# Tuning an antibody against a helix-turn-helix protein

The target is a helix-turn-helix protein from Sphingobacteriaceae, or possibly one domain of it. Its site combines helical surfaces with neighbouring loops.

Target sequence: MEKVKDEEQEQFQRDLLDFINIQFISPISIKGKRPTIRQYVEIMNIRRTTINKLTTSNGYDVPISTIRKVCKYAKISIAEFFTMFEAYLKEKESVIEK

Starting antibody Fv: VH: QVQLQQSGPRLVRPSQTLSLTCAISGDSLSEDQLFYSWIRQSPSRGLEWLGRTYTGSSGRNDYAVSVKSRITVNPDTSRNQFTLQLNSVTPEDTALYYCAREDLSIIFLYIDYWGQGTLVTVSS VL: QSALTQPASVSGSPGQSITISCTGTSSGSIGYMSVSWYQQHPDKAPKVLLYDVSKRPSGVSSRFSGSKSGNTASLTISGLQAEDQADYHCSSSILIISEVFGGGTKLTVL

Here is the predicted structure of the unmutated complex.
């Protein structure tokens, strides 16, 4: 079955991917340097290919299983993750009307 | 042992740029404590976080929405210092300005060291 | 538009225990966020008392403790002493992107 292109779904996927990178991946450093992919694998217990997709893809549809591993690393529930994501969306939607 | 020493002018005219410098001693801007920020305090608004800079990620800075269009935080690893620039100031920007270091506890930041504070008055 | 609400003032006598609350508003929730507490004496910079709800940095007295229940975090000071008279600020990092502060609580030791 061919996937129907949906602008809202694609935006959701980009927003979710951006949120994961901003909140959980980008802040991680070792000795002031960006971790290697192998170091991310060790820290987050997420497969190398998945870390690569999280950090380099613009449209990766993040599976719930990957979100569960992010939550386990961060010591938050899945409910907390999505509540944080909704807060991220609200903050991002803040209009710069100045 | 970590100390944050602030410097900069205490009086700025409206529409000009407020510039402050924070020098770090007892730590290195390029070390694993990667987050350095500016906070201000006024009687009317209390403590207000303004923004931060990262040393482990080239070019990433985070800014409060309220000042995002006017603020820049610049790291200078060679001088072990970082700066605040706030453009187009008004009297509402009069406040006691602090630089700070933030530490990461798993996925959340908190401020573990504060500078001494610099009272900046914006007035004609 | 503070995302965090604190009482403006609290008071207690030496030796008593007092609690300062920090409650999220409609624009923020504490139930899944980290909370930090800062003590500020007059004319001085704030200093961290607690981070990650209840963790004490080295050098902070065990008289200071923290907890969180639902959308409210609490700072408890036991065995109140004269030097505890100060302003107390809660903060929350909803996201690593930004940080918000409560309005502050002035503690008076009677």
């Amino acid at each position: 079955m061919e996937k129907v292109k949906d602008e809202e779904q694609e935006q959701f996927q980009r927003d979710l991917l951006d949120f994961i990178n901003i909140q959980f991946i980008s802040p991680i450093s070792i000795k002031g340097k960006r971790p290697t992919i192998r170091q991310y694998v060790e820290i987050m217990n997420i497969r190398r290919t998945t870390i690569n997709k999280l950090t380099t893809s613009n449209g990766y549809d993040v599976p719930i299983s990957t979100i569960r591993k992010v939550c386990k690393y961060a010591k938050i529930s899945i409910a907390e993750f999505f509540t944080m994501f909704e807060a991220y969306l609200k903050e991002k939607e803040s209009v710069i009307e100045k | 042992q970590v100390q944050l020493q602030q410097s900069g002018p205490r009086l700025v005219r409206p529409s000009q740029t407020l510039s402050l410098t924070c020098a770090i001693s007892g730590d290195s801007l390029s070390e694993d404590q990667l987050f350095y920020s500016w906070i201000r305090q006024s009687p009317s608004r209390g403590l207000e976080w303004l923004g931060r800079t990262y040393t482990g990620s080239s070019g990433r800075n985070d800014y409060a929405v309220s000042v995002k269009s006017r603020i820049t935080v610049n790291p200078d690893t060679s001088r072990n210092q970082f700066t605040l620039q706030l453009n187009s100031v008004t009297p509402e920007d009069t406040a006691l300005y602090y630089c700070a270091r933030e530490d990461l506890s798993i996925i959340f930041l908190y401020i573990d060291y504060w500078g001494q504070g610099t009272l900046v008055t914006v007035s004609s | 538009q503070s995302a965090l609400t604190q009482p403006a003032s609290v008071s207690g006598s030496p030796g008593q225990s007092i609690t300062i609350s920090c409650t999220g508003t409609s624009s923020g929730s504490i139930g899944y966020m980290s909370v930090s507490w800062y003590q500020q004496h007059p004319d001085k910079a704030p200093k961290v008392l607690l981070y990650d709800v209840s963790k004490r940095p080295s050098g902070v007295s065990s008289r200071f403790s923290g907890s969180k229940s639902g959308n409210t975090a609490s700072l408890t000071i036991s065995g109140l002493q004269a030097e505890d008279q100060a302003d107390y600020h809660c903060s929350s990092s909803i996201l690593i992107i930004s940080e918000v502060f409560g309005g502050g609580t002035k503690l008076t030791v009677l």

Heavy- and light-chain residues carry the prefixes H: and L:, and target residues carry none. Numbering is sequential along each chain. All structures and binding effects here are computed, not measured.

Initially, CDR-H3 rests against Phe24, Ala74, Lys75, Ile76 and Met84, while CDR-L3 covers Gln23, Pro27, Met84 and Tyr88. CDR-H1 and CDR-H2 meet the loop from Ser26 to Arg34. Each candidate is built from and compared with the reference, the best design so far.

## L:Ile97→Pro and L:Ser98→Gly

Is this candidate predicted to be the better binder? No, it is predicted to be far worse.

Both original CDR-L3 residues graze Glu91, and L:Ile97 also brushes Ile22. The candidate has no reliable pose. Rigid proline beside flexible glycine may reshape the loop, though their effects cannot be separated.

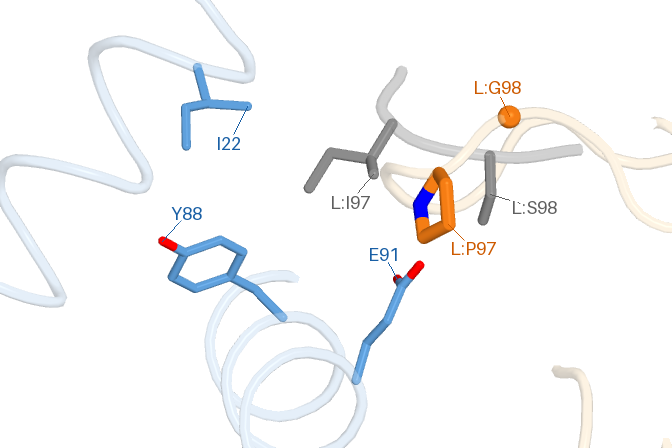
L:Ile97→Pro and L:Ser98→Gly are overlaid on the reference pose, with old side chains gray, new ones orange, and target residues Ile22, Tyr88 and Glu91 blue. In every panel, a dashed line is a polar contact in that particular model; the text follows the consensus of the predictions, so the two can differ.

## L:Ile97→Lys

Is L:Ile97→Lys bad news for predicted binding? Yes, very bad news.

Lysine might seem a natural partner for Glu91, but the light contacts of isoleucine give way to an uncertain pose. As with the proline-containing candidate, losing a branched hydrophobic residue may unsettle the loop.

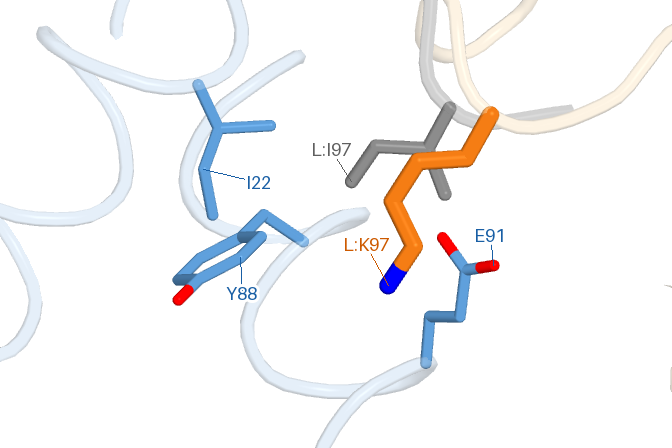
L:Ile97→Lys appears with Ile22, Tyr88 and Glu91.

## H:Ile107→Phe

Does H:Ile107→Phe leave predicted binding increased, decreased or unchanged? Greatly decreased.

This CDR-H3 isoleucine nestles against Phe24, Ala74 and Ile76 while its backbone hydrogen-bonds to Gln23. With phenylalanine, the antibody cannot be placed confidently. The ring is hydrophobic too, but may be too broad.

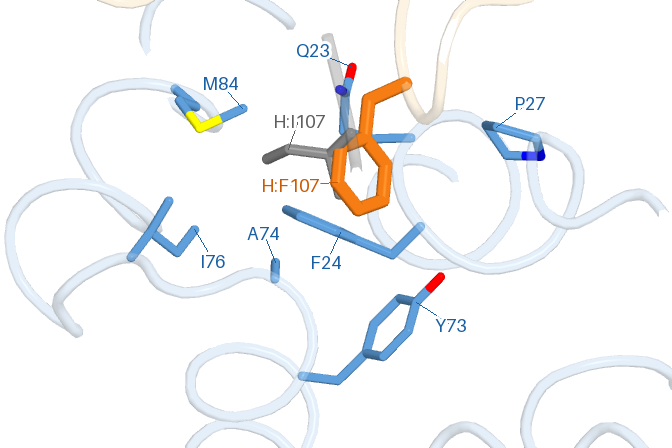
H:Ile107→Phe is shown among Gln23, Phe24, Ala74 and Ile76.

## H:Thr55→Tyr and L:Ile96→Trp

Is this pair predicted to strengthen binding? No, it appears to weaken it.

H:Thr55 in CDR-H2 has no lasting target contact, whereas L:Ile96 lies against Gln23 and Pro27 and bonds to Gln23 through its backbone. No dependable pose emerges afterwards. Either larger side chain could crowd its surroundings.

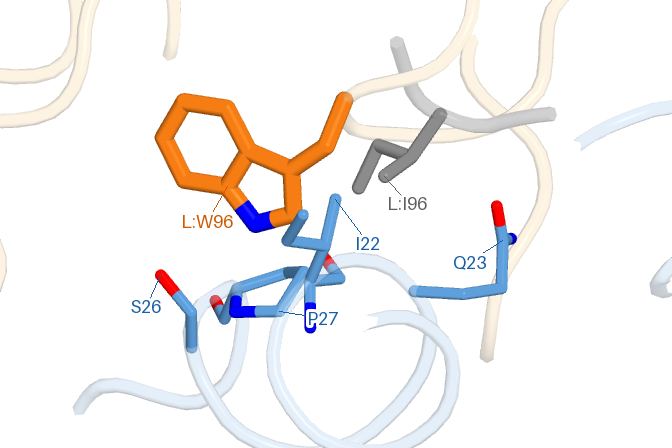
L:Ile96→Trp is overlaid on the reference pose beside Ile22, Gln23, Ser26 and Pro27.

## L:Ile94→Phe

Should we expect L:Ile94→Phe to change binding or leave it intact? Expect it roughly intact.

Isoleucine at this CDR-L3 position only skims Met84, while phenylalanine settles against Met84 and Ala87. There seems to be room for a ring, but the added contact brings no clear benefit, and isoleucine stays.

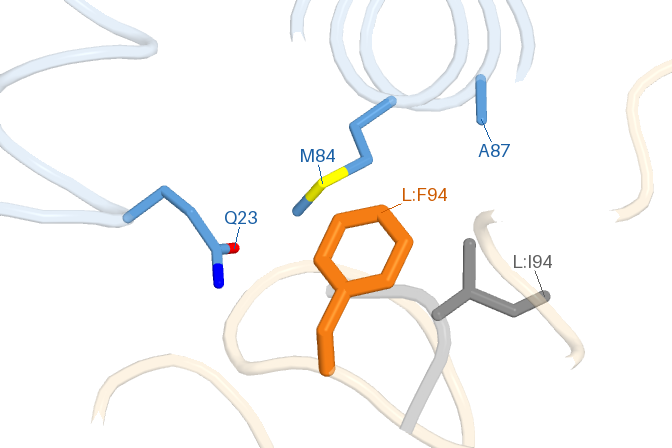
L:Ile94→Phe appears with Gln23, Met84 and Ala87.

## H:Ile107→His

Is H:Ile107→His predicted to make a better binder? No, a worse one.

The pose becomes uncertain. A polar, flat imidazole is probably a poor substitute for isoleucine against nonpolar Phe24, Ala74 and Ile76.

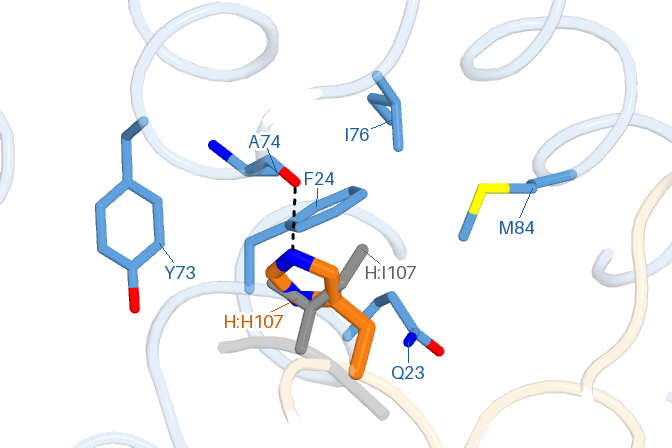
H:Ile107→His is shown among Gln23, Phe24, Ala74 and Ile76.

## H:Ile107→Tyr

Does H:Ile107→Tyr spell trouble for binding? Yes, predicted binding falls.

Again, no trustworthy pose replaces the isoleucine contacts. Phenylalanine, histidine and tyrosine differ in polarity yet all lose ground, suggesting that ring shape is the shared problem.

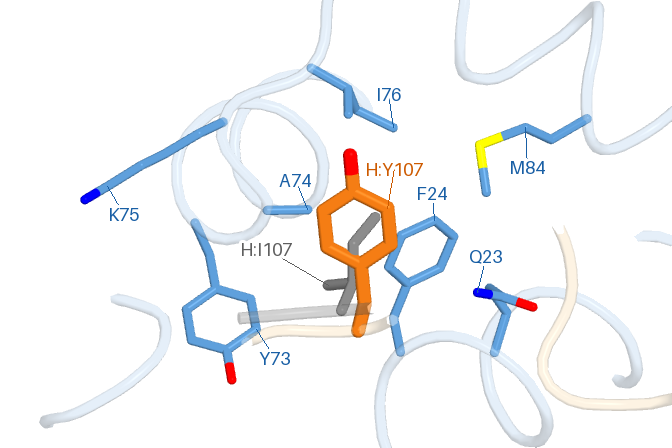
H:Ile107→Tyr appears with Phe24, Tyr73, Ala74, Lys75 and Ile76.

## H:Gln33→Asn

Is predicted binding increased, decreased or unchanged by H:Gln33→Asn? Increased, and this candidate becomes the reference.

Glutamine in CDR-H1 makes no consistent contact. Asparagine forms hydrogen bonds with Ser29, including backbone to backbone. Being one methylene shorter may let it fit closely against the target loop. Elsewhere, H:Tyr54 gains contact with Pro27, and L:Ile94 with Ala87.

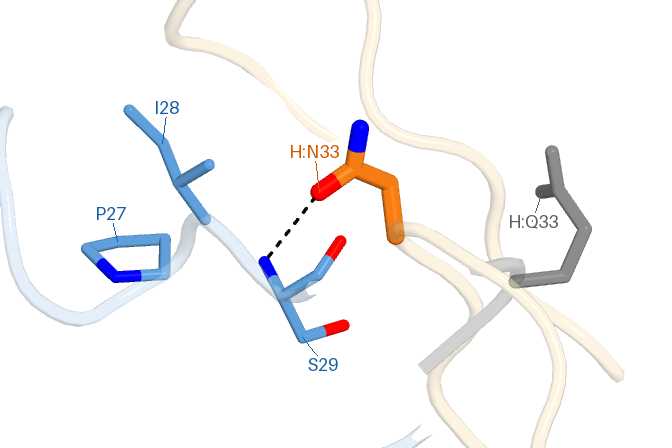
H:Gln33→Asn is shown near Pro27, Ile28 and Ser29, with the earlier binder overlaid on the new pose.

## H:Glu31→Ser

Is the H:Glu31→Ser candidate predicted to bind more strongly? No, more weakly.

This CDR-H1 glutamate brushes Ser29, Lys31 and Gly32, while serine holds no steady contact. L:Met33 gains Met84 and L:Ile96 gains Ile22, but CDR-L3 loses packing against Ala87 and Glu91. The cost may therefore arise indirectly, across the interface.

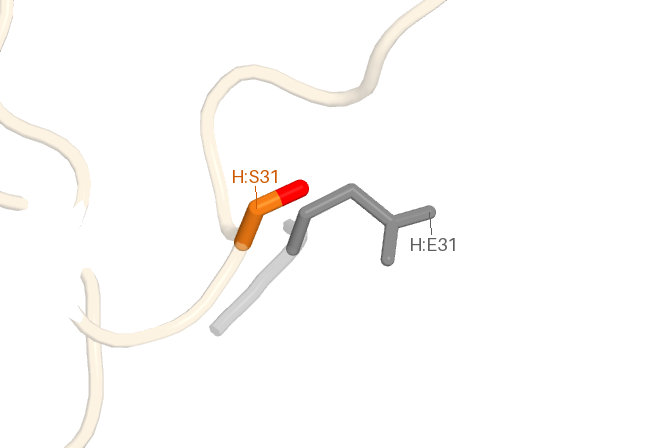
H:Glu31→Ser is shown with the earlier binder overlaid on the new pose and no target residue close enough to draw.

## L:Ser34→Gly

Should we expect L:Ser34→Gly to preserve binding or change it? Expect a change for the worse.

Neither residue at this CDR-L1 position engages the target steadily. H:Val65 gains Val95 and L:Ile97 gains Tyr88, but H:Asn33 loses its backbone pairing with Ser29, H:Ile106 its packing against Tyr73, and L:Leu95 its contact with Ala87. Nothing local explains these distant changes.

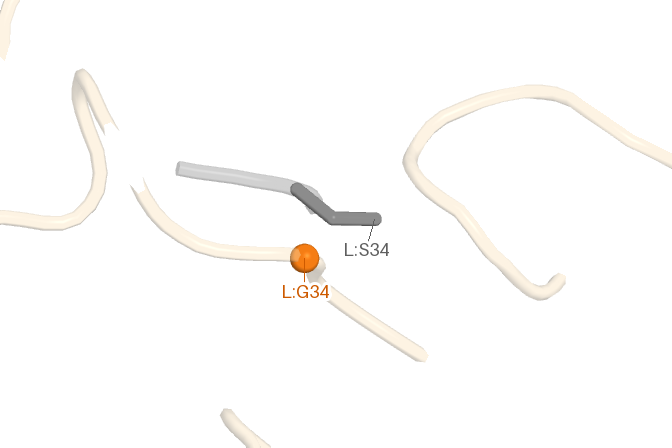
L:Ser34→Gly is shown with no target residue within drawing range.

## L:Tyr32→Arg and L:Ile96→Tyr

Is this candidate predicted to outdo the reference? No, it is predicted to be much worse.

L:Tyr32 lies against Glu80 and Thr83, and L:Ile96 against Gln23 and Pro27. Although arginine could in principle pair with Glu80, no convincing pose results. An aromatic at L:96 is again suspect, but is not tested alone.

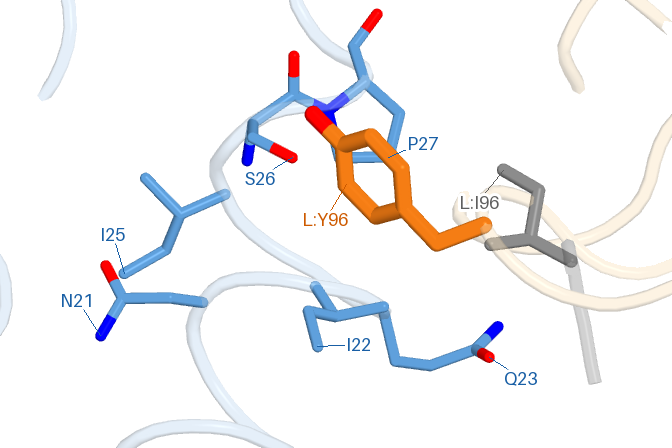
L:Ile96→Tyr is overlaid on the reference pose near Ile22, Gln23, Ser26 and Pro27.

## H:Asp103→Val and L:Ile30→Val

Are these mutations bad news for predicted binding? No, they are good news, and both enter the reference.

In CDR-L1, L:Val30 meets Glu80, where isoleucine had no stable contact, while L:Tyr32 gives up its packing there. Neither residue at H:103 contacts the target steadily, though removing a charge could influence CDR-H3. The credit belongs to the pair.

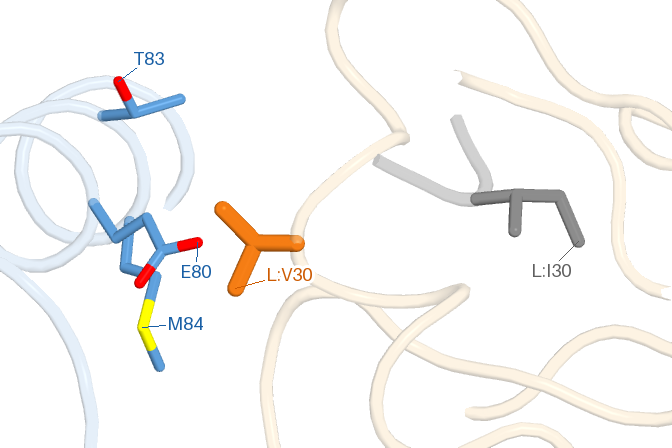
L:Ile30→Val appears near Glu80, Thr83 and Met84, with the earlier binder overlaid on the new pose.

## H:Leu104→Tyr and L:Ile96→Pro

Does predicted binding rise, fall or hold with this pair? It falls sharply.

In CDR-H3, tyrosine keeps leucine's contact with Pro27 and bonds to the Gln23 backbone, but loses Ile28. Proline trades Pro27 for Ile22 and loses the backbone bond to Gln23, plausibly because it has no amide hydrogen. H:Ile106 takes over H:Ile107's bond to Gln23 but leaves Lys75, and H:Asn33 loses its backbone pairing with Ser29. The new contacts apparently fail to compensate.

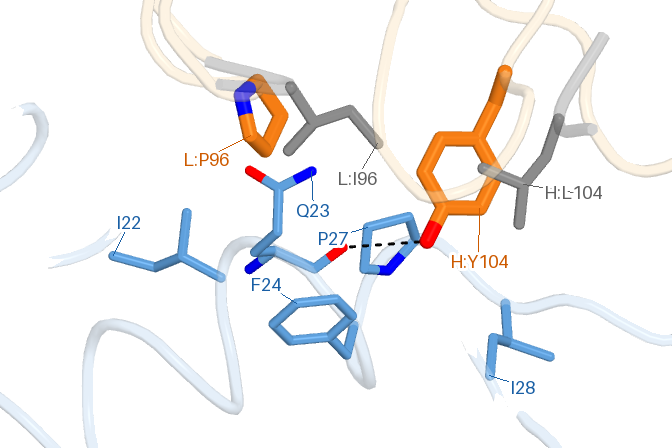
L:Ile96→Pro and H:Leu104→Tyr appear with Ile22, Gln23, Phe24, Pro27 and Ile28.

## H:Glu31→Ser in the current reference

Is H:Glu31→Ser now predicted to tighten binding? No, it appears comparable, and is not kept.

Glutamate and serine both graze Lys31 and Gly32, and the earlier CDR-L3 losses do not recur. The effect seems to depend on the surrounding sequence.

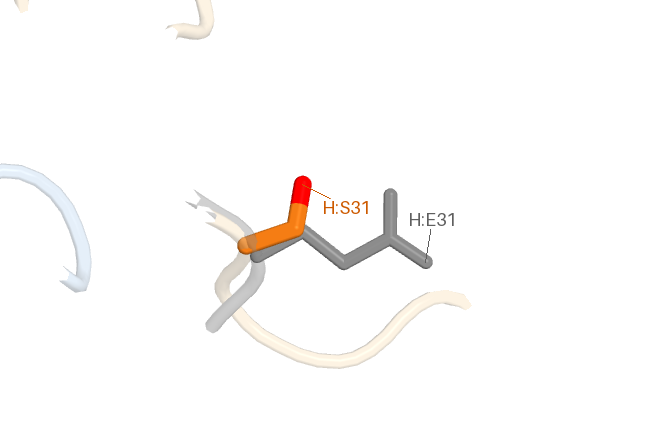
H:Glu31→Ser is shown with no target residue near enough to include.

## H:Leu34→Phe and H:Phe35→Met

Should we expect these CDR-H1 mutations to leave binding intact or alter it? Expect a large change for the worse.

H:Leu34 only brushes Ser29, while H:Phe35 presses against Pro27. The candidate's pose is unresolved. Aromatic rings often stack well on proline, so losing one may hurt, but so could added bulk beside H:Asn33.

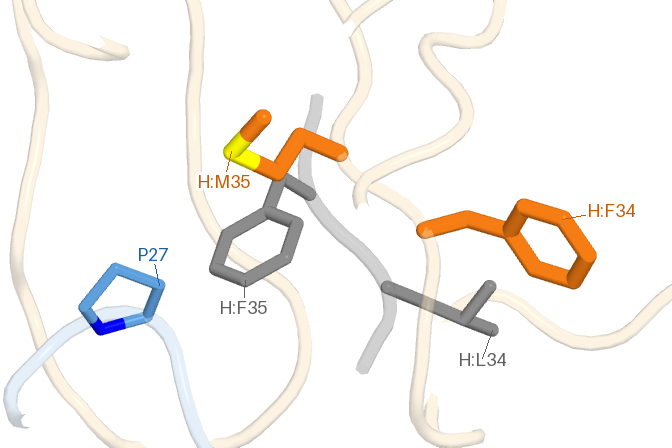
H:Phe35→Met and H:Leu34→Phe are shown with Pro27.

## L:Ser34→Gly in the current reference

Is L:Ser34→Gly predicted to give the better binder here? No, a comparable one, so serine stays.

The position still lacks steady contact. H:Ile107 loses its backbone bond to Gln23 at little apparent cost. This time H:Asn33 keeps its pairing with Ser29, which may explain the milder result.

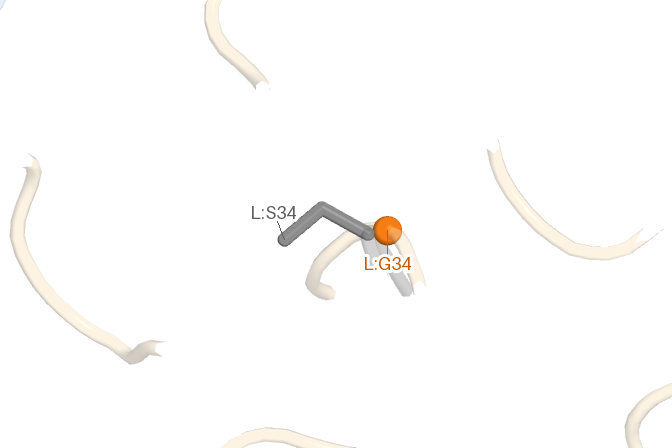
L:Ser34→Gly appears without target residues, as none is close enough.

## H:Leu104→Val and L:Ser98→Pro

Is this pair bad news for binding? Yes, predicted binding drops steeply.

The shorter valine retains Pro27 but not Ile28, while proline leans on Glu91, which serine only grazed. The pose shifts: H:Asp32 exchanges Ile30 and Lys31 for Gly32 and Arg34, and H:Asn33 packs against Ser29 but loses their backbone pairing. Both candidates replacing H:Leu104 lose Ile28 and this pairing, suggesting an anchoring role for leucine, though neither isolates it.

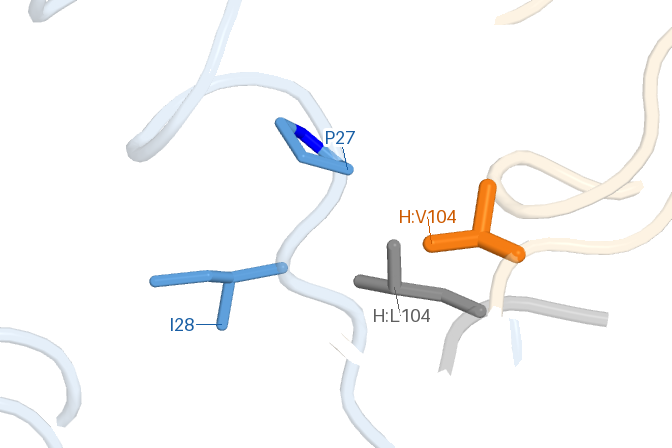
H:Leu104→Val is shown beside Pro27 and Ile28.

## H:Ile106→Leu and L:Leu95→Gln

Do these mutations increase, decrease or preserve predicted binding? They decrease it greatly.

Leucine in CDR-H3 still covers Tyr73, Ala74 and Lys75 but lacks the backbone bond to Tyr73. Glutamine in CDR-L3 abandons Met84, Ala87 and Tyr88 for a hydrogen bond to Glu91. L:Ser98 also bonds to Glu91, and L:Ile97 gains Ile22. These gains probably cannot repay the lost hydrophobic packing, although either mutation may contribute.

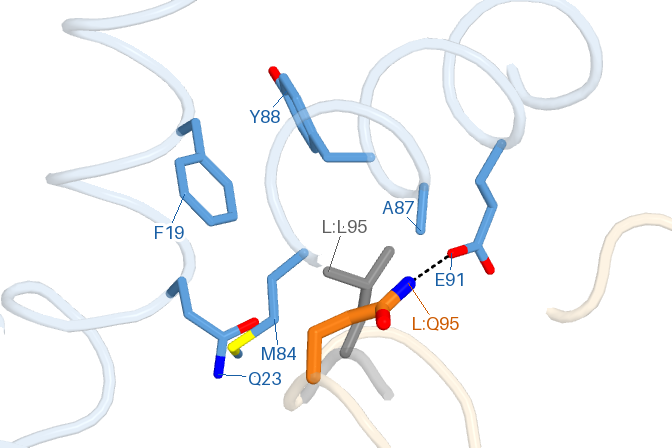
L:Leu95→Gln appears with Met84, Ala87, Tyr88 and Glu91.

## The resulting design

The best design carries H:Gln33→Asn, H:Asp103→Val and L:Ile30→Val. It is predicted to bind far better than the start, with moderate confidence in its interface.

Final sequence: VH: QVQLQQSGPRLVRPSQTLSLTCAISGDSLSEDNLFYSWIRQSPSRGLEWLGRTYTGSSGRNDYAVSVKSRITVNPDTSRNQFTLQLNSVTPEDTALYYCAREVLSIIFLYIDYWGQGTLVTVSS VL: QSALTQPASVSGSPGQSITISCTGTSSGSVGYMSVSWYQQHPDKAPKVLLYDVSKRPSGVSSRFSGSKSGNTASLTISGLQAEDQADYHCSSSILIISEVFGGGTKLTVL

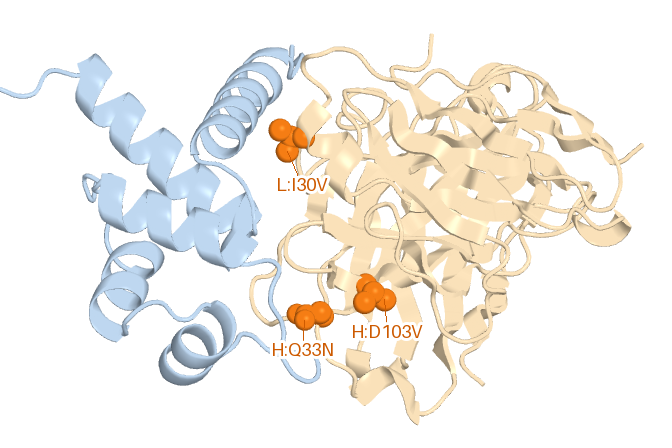
The final complex shows the target in pale blue and the binder in pale orange, with mutated side chains as orange spheres.

## What this target wants

Along the target loop, the predictions favor a short amide at H:33 bonding to Ser29. The best design also retains aromatic H:Phe35 and H:Tyr54 against Pro27, H:Leu104 across Pro27 and Ile28, and hydrogen bonds from H:Asp32 to Lys31 and from H:Arg60 to Ile22 and Ser26.

Elsewhere they favor branched aliphatic side chains: H:Ile106 and H:Ile107 around Ala74, L:Leu95 against Met84, Ala87 and Tyr88, L:Ile96 at Gln23, and L:Ile97 by Glu91. Valines at H:103 and L:30 are favored together.

The predictions argue against rings at H:107 and lysine at L:97. Less certainly, since the evidence comes from paired mutations, they discourage prolines in CDR-L3, aromatics at L:96, a polar residue at L:95 and replacing H:Leu104.